Target, a bacterial nucleotidyltransferase domain-containing protein: MTIKRLVLEKGKLVFEKFGIRKVILFGSVADNLCHERSDLDILVMPLSNDKYWEFRHELEEALDVPIDLYTKNDDPVIVKKILSRGETLYEI

Starting binder, an antibody Fv numbered sequentially along each chain: VH: EVQLVESGGGLVQPGGSLRLSCAASGFTYSRDDVHWVRQAPGKGLEWVAVVEPYAGVTNYADSVKGRFTISADTSKNTAYLQMNSLRAEDTAVYYCSRERREGDRRESYWGQGTLVTVSS VL: DIQMTQSPSSLSASVGDRVTITCRASQDISNKLAWYQQKPGKAPKLLIYSASTLQSGVPSRFSGSRSGTDFTLTISSLQPEDFATYYCQQLQSKNGPLTFGQGTKVEIK

Predicted structure:
Amino acid sequence: MTIKRLVLEKGKLVFEKFGIRKVILFGSVADNLCHERSDLDILVMPLSNDKYWEFRHELEEALDVPIDLYTKNDDPVIVKKILSRGETLYEI
Amino acid sequence: EVQLVESGGGLVQPGGSLRLSCAASGFTYSRDDVHWVRQAPGKGLEWVAVVEPYAGVTNYADSVKGRFTISADTSKNTAYLQMNSLRAEDTAVYYCSRERREGDRRESYWGQGTLVTVSS
Amino acid sequence: DIQMTQSPSSLSASVGDRVTITCRASQDISNKLAWYQQKPGKAPKLLIYSASTLQSGVPSRFSGSRSGTDFTLTISSLQPEDFATYYCQQLQSKNGPLTFGQGTKVEIK
């Protein structure tokens, strides 16, 4: 199962539960250059700070892989790079 | 060789303030959460606060909400605990800790602790 | 809040003894429990995570198990370096705090 298919199949219910409208995959995993120890780099939106911990926890449980979770509240320079370079996997 | 070093502890009067630091080395980049955990003399461990260093999201134990503020400066690989309106019951050794997951592995890093004494 | 009830609060044991320490969670926490060892003047050291997974470098005489909301740390044959205080910590809480048990002091008999 590809990592992109994993995110969509295993993550969808979590995205729906938390009202996530957009999910972007990026970094070495998105480019299929991952090593066995690579974290999954994901930007989601919208996600309020008060739901950050619960969402991150539930998504890691669903995917059973470590994730580096980004939101629009991260450094604007980093967020802009993710939005320009990343692959949108989920958008409603 | 990841290393965490706490500093900023000391003696302070009730109602006073202190700022603790947790400096990390051996990381070039880490989004791992930073926790503060305290231990009063002769007592058990009590979780205090958490920050995700890049998003800046935080959470606190009820006993410190409104008085303590956790933050991070990613350019210095350093987390902070600003402690205001200190009380005698805040007297403790304060540890910072980080957990790092790589695949199925989990690593736990703790500093040596810094003592905060709140006394008249 | 998820409360962890750890027992016993202390025990006395001899080298070679089998030691058992228990934590009970106030609600289901899946396998999201860690065990720590702490010696006087030192930071806690992680022994076991995910209820039963031994941390790298921890001797195989340490083991963890789960039955529902009851969690057990076992030391199969106590060694001199194992005299310490042990804590469980739940990691399930989405809201924090990440609560610890009250601790179990293992003392030489």

The site combines a helical face of the target, bearing Tyr52, Trp53, Arg56, His57, Glu60 and Glu61, with a strand running from Asp68 to Tyr70 and loop residues such as Pro66 and Asp74. The antibody's heavy chain spans both helix and strand, while its light chain meets the helix at His57 and Glu61.

Nothing here is measured: every structure and every effect on binding is a computed prediction. Each mutant is compared with the parent sequence, the best design up to that point.

Q: Are heavy-chain A55S and light-chain S93T likely to make the binder stickier?

A: Yes, likely stickier, and both join the parent sequence. Heavy-chain Ser55 in CDR-H2 only grazes the target's Tyr52, Asn73 and Asp74, as alanine does. Light-chain Thr93 in CDR-L3 adds a methyl group and just reaches the target's His57 and Glu60. The salt bridge from heavy-chain Arg101 to Glu60 disappears along with some packing, so the contacts do not explain the gain.

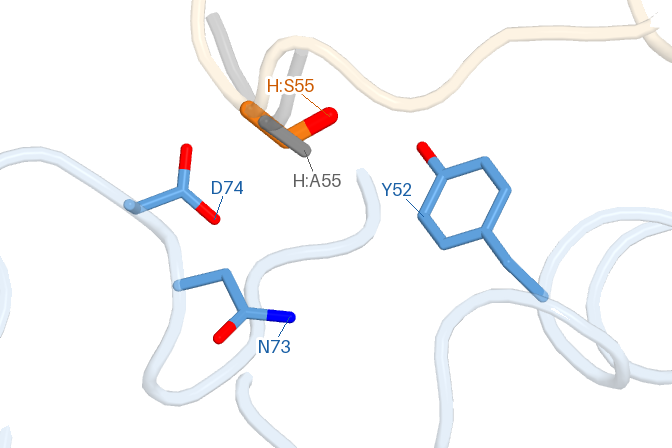
Heavy-chain A55S near target Tyr52, Asn73 and Asp74, with the old side chain gray, the new one orange and target residues blue. Each close-up shows one of several predicted models, with close polar atoms joined by dashes; the text counts only contacts that most of the models share.

Q: Should a mutant with heavy-chain R31P, D33N, R101K and E102R bind worse than the parent sequence?

A: Yes, it is predicted to be far worse, and no reliable pose emerges. In CDR-H1, Arg31 hydrogen-bonds to the backbone of the target's Leu69 and forms a salt bridge with Asp74, while Asp33 pairs with the target's Arg56. Proline and asparagine cannot supply those charges. That plausibly matters, although the two CDR-H3 changes may also contribute.

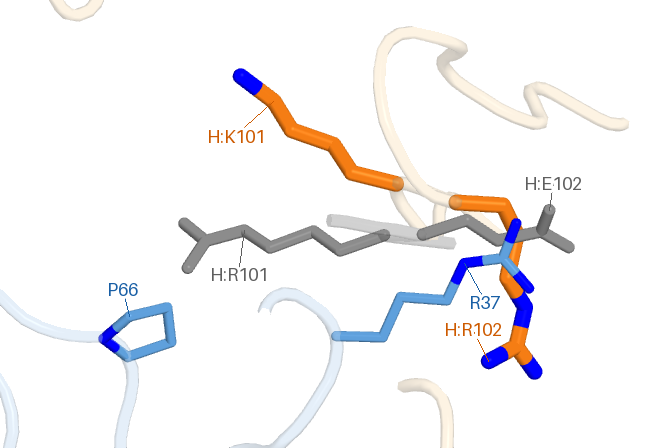
Heavy-chain R101K and E102R, drawn on the parent's pose, with target Arg37 and Pro66.

Q: Say we put E102Y alone into the heavy chain. Gain, loss, or no real change in binding?

A: A large predicted loss, with no dependable placement on the target. Glu102 in CDR-H3 makes no lasting target contact, so no broken interaction accounts for the result.

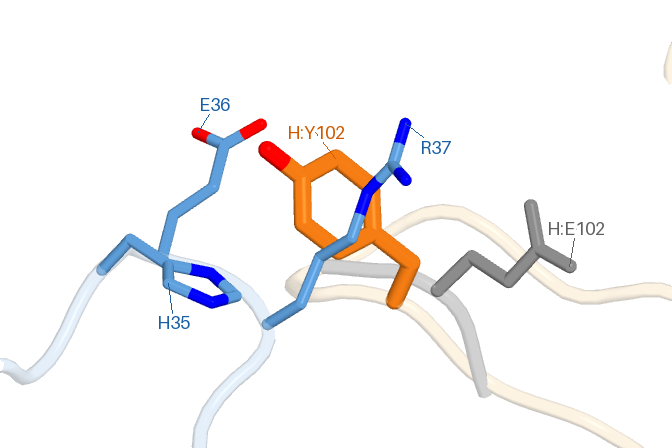
Heavy-chain E102Y, drawn on the parent's pose, with target His35, Glu36 and Arg37.

Q: Does the heavy-chain Y54L mutant retain, exceed, or fall short of the parent's binding?

A: It is predicted to fall far short, and its pose is uncertain. Tyr54 in CDR-H2 only brushes the target's Asp74. Leucine gives up the ring and hydroxyl, but so faint a contact does little to explain the loss.

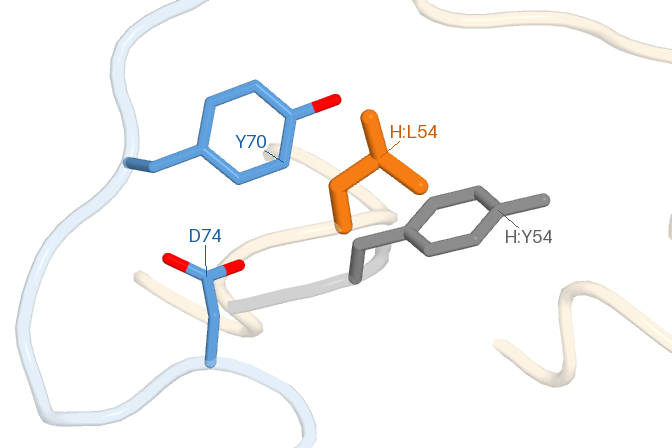
Heavy-chain Y54L with target Tyr70 and Asp74.

Q: Could heavy-chain R31Q and Y54Q cost the binder some of its grip?

A: Yes, the modelled grip loosens greatly, leaving no trustworthy pose. Arg31 lies against the target's Asp68 and Tyr70 and pairs with Asp74. Glutamine can donate hydrogen bonds but brings no positive charge to this acidic patch. That is a possible cause, though Tyr54 is replaced too.

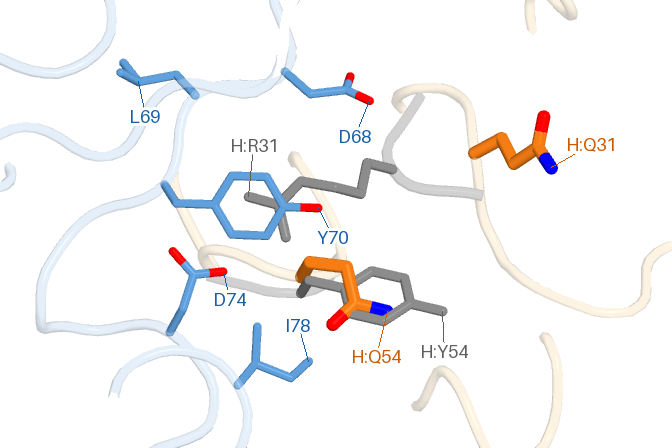
Heavy-chain R31Q and Y54Q, drawn on the parent's pose, with target Asp68, Leu69, Tyr70, Asp74 and Ile78.

Q: Compare the heavy-chain T58L mutant with the parent sequence: which binds more tightly?

A: The parent, by a wide predicted margin, and the mutant cannot be placed with confidence. Thr58 in CDR-H2 hydrogen-bonds to the target's Trp53 through its backbone. Leucine has the same backbone atoms, so the effect may be indirect, perhaps through the local shape that the smaller, beta-branched threonine supports.

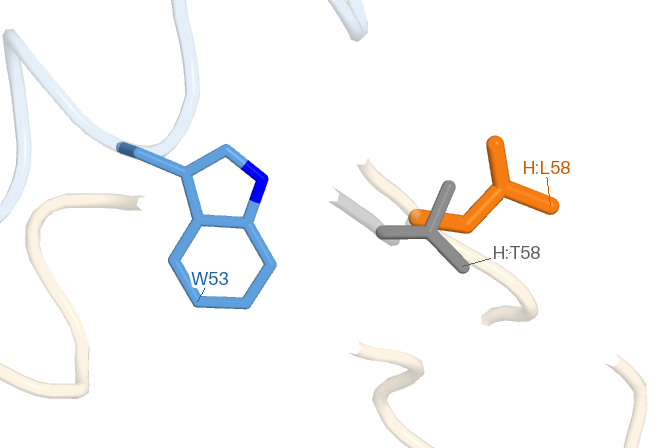
Heavy-chain T58L with target Trp53.

Q: Is light-chain P97L likely to make the binder stickier?

A: Yes, likely stickier, and the change is kept. Neither proline nor leucine at this CDR-L3 position makes steady contact with the target, yet heavy-chain Arg101 regains its salt bridge to the target's Glu60. Removing proline's backbone constraint may let neighbouring loops settle differently.

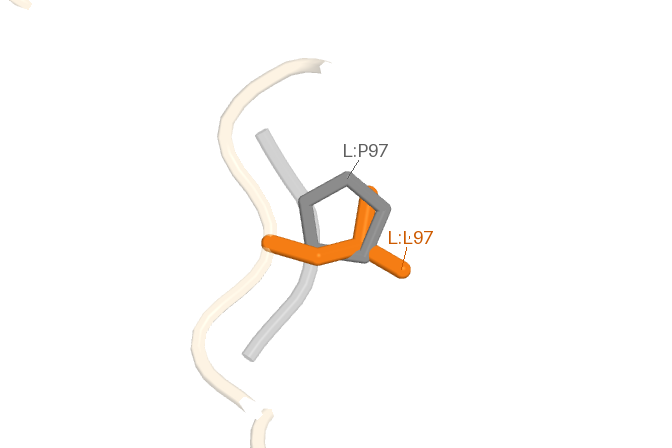
Light-chain P97L, with no target residue close enough to draw.

Q: Should heavy-chain R31K and Y54L, with light-chain K32Y and G96A, give worse binding than the parent sequence?

A: No, this mutant is predicted to bind better and becomes the parent. Heavy-chain Lys31 preserves arginine's bonds to the target's Leu69 backbone and Asp74, and also rests against Asp68 and Leu69. Light-chain Tyr32 in CDR-L1 trades a salt bridge to the target's Asp64 for a hydrogen bond to Glu61, and light-chain Ala96 sets a methyl group against Trp53.

Elsewhere, heavy-chain Asp33 and Glu52 gain hydrogen bonds to Trp53 and Tyr52, respectively, while heavy-chain Thr58 loses its bond. No single change can claim the gain. Heavy-chain Leu54, costly on its own earlier, is tolerated here and only skims the target.

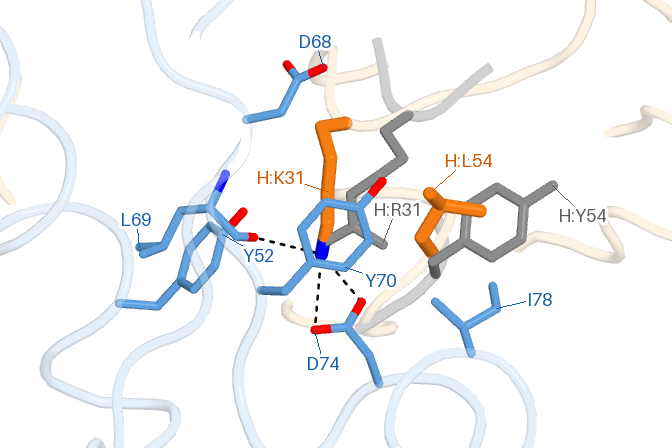
Heavy-chain R31K and Y54L with target Tyr52, Asp68, Leu69, Tyr70, Asp74 and Ile78.

Q: Say we introduce heavy-chain E52D, V57D and E102T with light-chain N95T. Gain, loss, or no real change?

A: A large computed loss, with no convincing pose. Heavy-chain Glu52 hydrogen-bonds to the target's Tyr52, and the shorter aspartate may not reach. Heavy-chain Val57 sits against the target's Asn49, Tyr52 and Trp53, a largely aromatic surface where burying a carboxylate should be costly. The other two positions make only glancing contact, but cannot be ruled out.

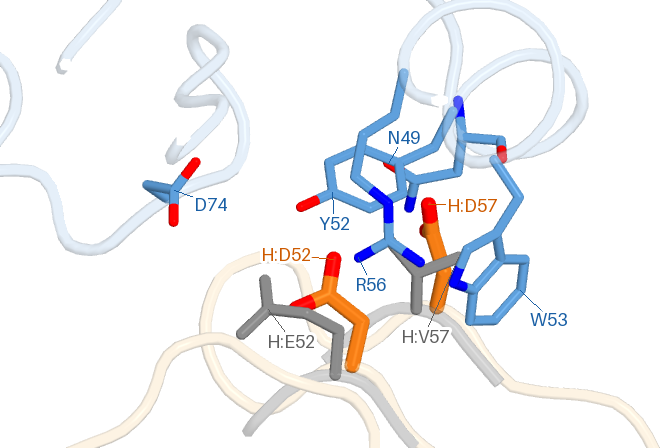
Heavy-chain E52D and V57D, drawn on the parent's pose, with target Asn49, Tyr52, Trp53, Arg56 and Asp74.

Q: With heavy-chain S55V, V57T and G103D and light-chain Y32R, does binding match, exceed, or fall short of the parent's?

A: It falls far short in the prediction. Heavy-chain Val55 gains contact with the target's Asn49 and Tyr52, Thr57 still meets Tyr52 and Trp53, and Asp103 leans on Pro66. However, light-chain Arg32 lacks tyrosine's hydrogen bond to the target's Glu61, and heavy-chain Glu52 loses its bond to Tyr52. The added packing may not make up for those polar contacts.

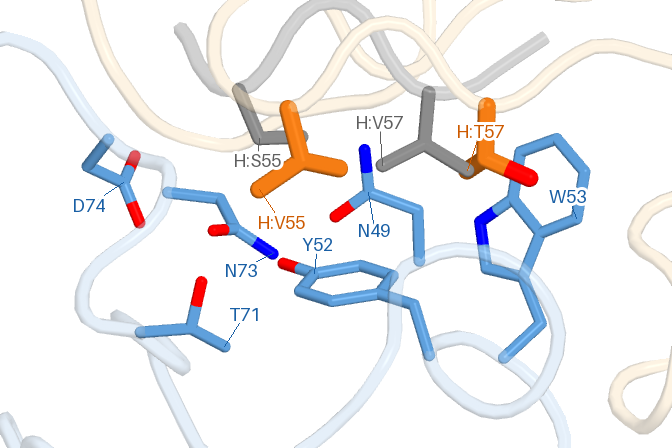
Heavy-chain V57T and S55V with target Asn49, Tyr52, Trp53, Thr71, Asn73 and Asp74.

Q: Could heavy-chain L54I, S55R and R101N, with light-chain A96V, cost the binder some grip?

A: Yes, the predicted grip is much looser, and the pose shifts. Heavy-chain Arg55 forms salt bridges with the target's Asp68 and Asp74 and bonds to the Leu69 backbone, while heavy-chain Lys31 loses its hold on Leu69 and Tyr70. The two positive side chains seem to compete for one site. Heavy-chain Asn101 also gives up the salt bridge to Glu60, and Ile54 drifts out of contact, though light-chain Val96 stays on Trp53.

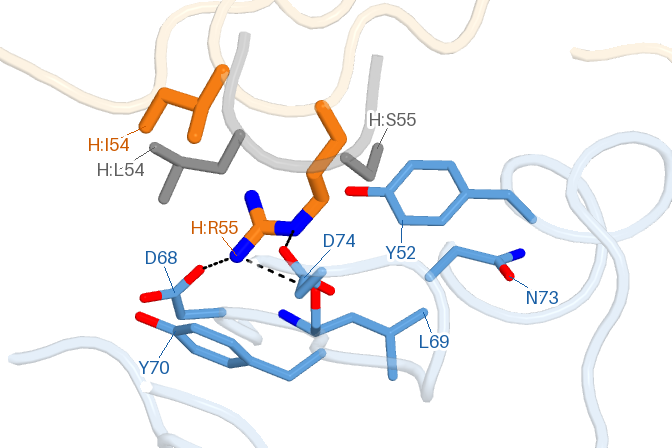
Heavy-chain S55R and L54I with target Tyr52, Asp68, Leu69, Tyr70, Asn73 and Asp74.

Q: Which binds more tightly, the light-chain N95L mutant or the parent sequence?

A: The parent is expected to. Asparagine and leucine both merely graze the target's Trp53, so the extra hydrophobicity adds little packing here. Heavy-chain Asp33 loses its hydrogen bond to Trp53 and heavy-chain Lys31 its packing against Leu69, which suggests an indirect effect.

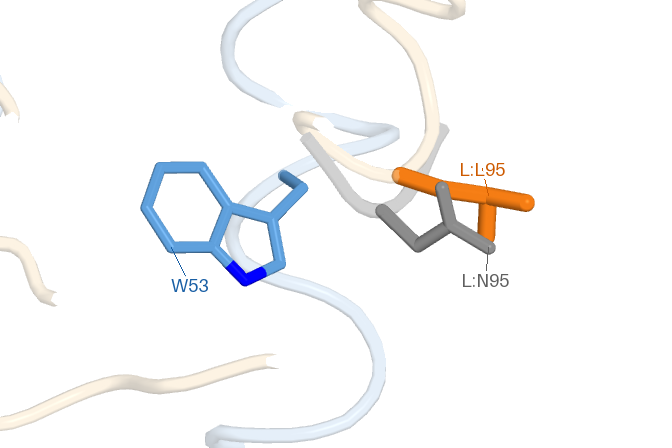
Light-chain N95L with target Trp53.

Q: Are heavy-chain L54H, V57Y and R101I, with light-chain T93F, likely to make the binder stickier?

A: No, likely far less sticky, and no pose is well supported. Isoleucine cannot replace heavy-chain Arg101's salt bridge to the target's Glu60. Large rings may also crowd the places where heavy-chain Val57 meets Tyr52 and Trp53 and light-chain Thr93 meets His57, but these effects cannot be separated.

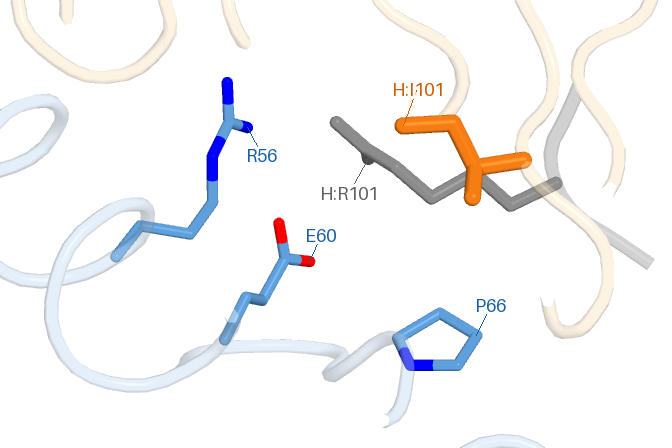
Heavy-chain R101I, drawn on the parent's pose, with target Arg56, Glu60 and Pro66.

Q: Should heavy-chain L54Y and G103A, with light-chain L91R and N95L, bind worse than the parent sequence?

A: Yes, far worse by prediction. None of the new side chains makes firm target contact. Heavy-chain Asp33 loses its bond to the target's Trp53, and light-chain Thr93 its packing on His57. N95L is unfavorable alone and may contribute, but the contacts do not account for so large a drop.

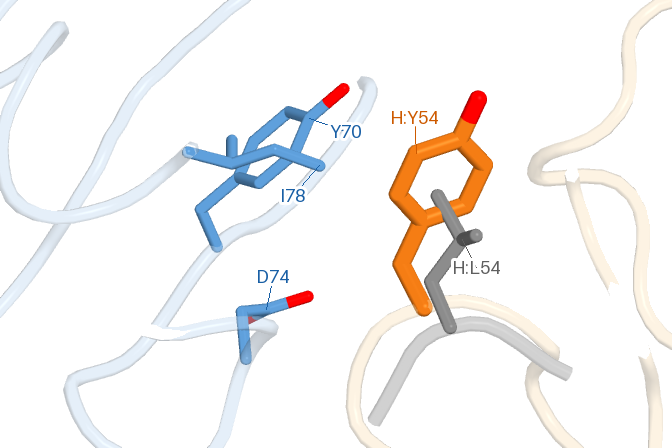
Heavy-chain L54Y with target Tyr70, Asp74 and Ile78.

Q: Say we make S30G, R101K, E102Y and G103A in the heavy chain. Gain, loss, or no real change?

A: A predicted gain, and all four carry forward. Lys101 keeps arginine's salt bridge to the target's Glu60 and its packing on Pro66. Gly30 stays clear of the target, while Tyr102 and Ala103 only brush Pro66, with Tyr102 also near Arg37.

The new contacts arise in CDR-H2: Glu52 pairs with the target's Arg56, Leu54 rests on Ile78, and Thr58 recovers its backbone bond to Trp53, although Asp33 in CDR-H1 loses its own bond to Trp53. This rearrangement may underlie the gain. E102Y, very costly alone in an earlier parent, evidently depends on its surroundings.

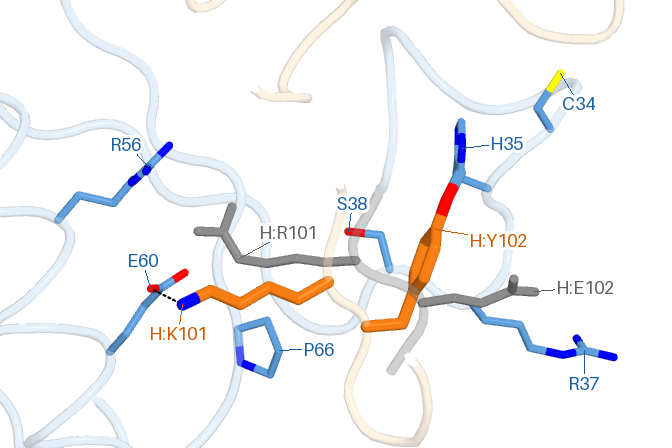
Heavy-chain R101K and E102Y with nearby target residues, including Arg37, Arg56, Glu60 and Pro66.

Q: Does a mutant with heavy-chain S55N, V57H and K101V and light-chain K94H retain, exceed, or fall short of the parent's binding?

A: It is predicted to fall far short, without a credible pose. Valine removes the heavy-chain charge facing the target's Glu60, and larger polar residues replace heavy-chain Ser55 and Val57 against Tyr52. Light-chain Lys94 packs against the target's Glu54 and shares a backbone hydrogen bond with it, an arrangement histidine might disturb. Any of these could contribute.

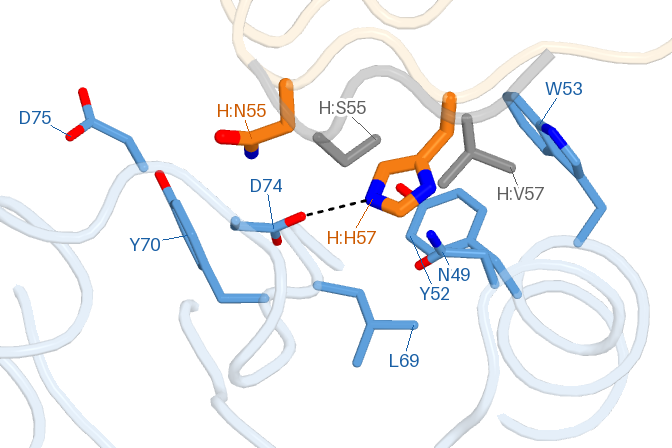
Heavy-chain V57H and S55N, drawn on the parent's pose, with nearby target residues, including Asn49, Tyr52 and Trp53.

The best design overall is the mutant that adds heavy-chain S30G, R101K, E102Y and G103A to the earlier retained changes. It is predicted to bind far better than the starting antibody, with a confidently modelled interface.

Final sequence: VH: EVQLVESGGGLVQPGGSLRLSCAASGFTYGKDDVHWVRQAPGKGLEWVAVVEPLSGVTNYADSVKGRFTISADTSKNTAYLQMNSLRAEDTAVYYCSRERKYADRRESYWGQGTLVTVSS VL: DIQMTQSPSSLSASVGDRVTITCRASQDISNYLAWYQQKPGKAPKLLIYSASTLQSGVPSRFSGSRSGTDFTLTISSLQPEDFATYYCQQLQTKNALLTFGQGTKVEIK

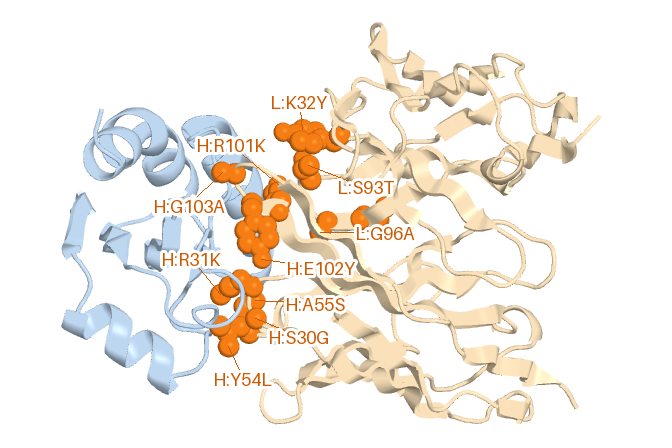
The final complex, with the target pale blue, the binder pale orange and side chains that differ from the start as orange spheres.

For this target, the predictions favor well-placed charges around an aromatic center. In the heavy chain, they favor lysine or arginine at 31 for the target's Asp74 and Leu69 backbone, and at 101 for Glu60 and Pro66. Heavy-chain Arg100 pairs with the target's Asp68, while acidic heavy-chain residues at 33 and 52 meet Arg56.

Against the target's Tyr52 and Trp53, the favored side chains are compact: heavy-chain Val50, Ser55 and Val57 and light-chain Ala96, with heavy-chain Thr58 contributing a backbone bond. Along the rest of the helix, light-chain Tyr32, Thr93 and Lys94 offer packing and hydrogen bonds to Glu61, His57 and Glu54.

The predictions disfavor leucine at heavy-chain 58 or light-chain 95. With less certainty, because these changes come in groups, they disfavor removing the charge at heavy-chain 31 or 101, putting a charged or bulky residue at 57, or adding a competing arginine at 55. Heavy-chain Leu54 and Tyr102 are favored only in combination with other changes, so each is best judged within the whole sequence.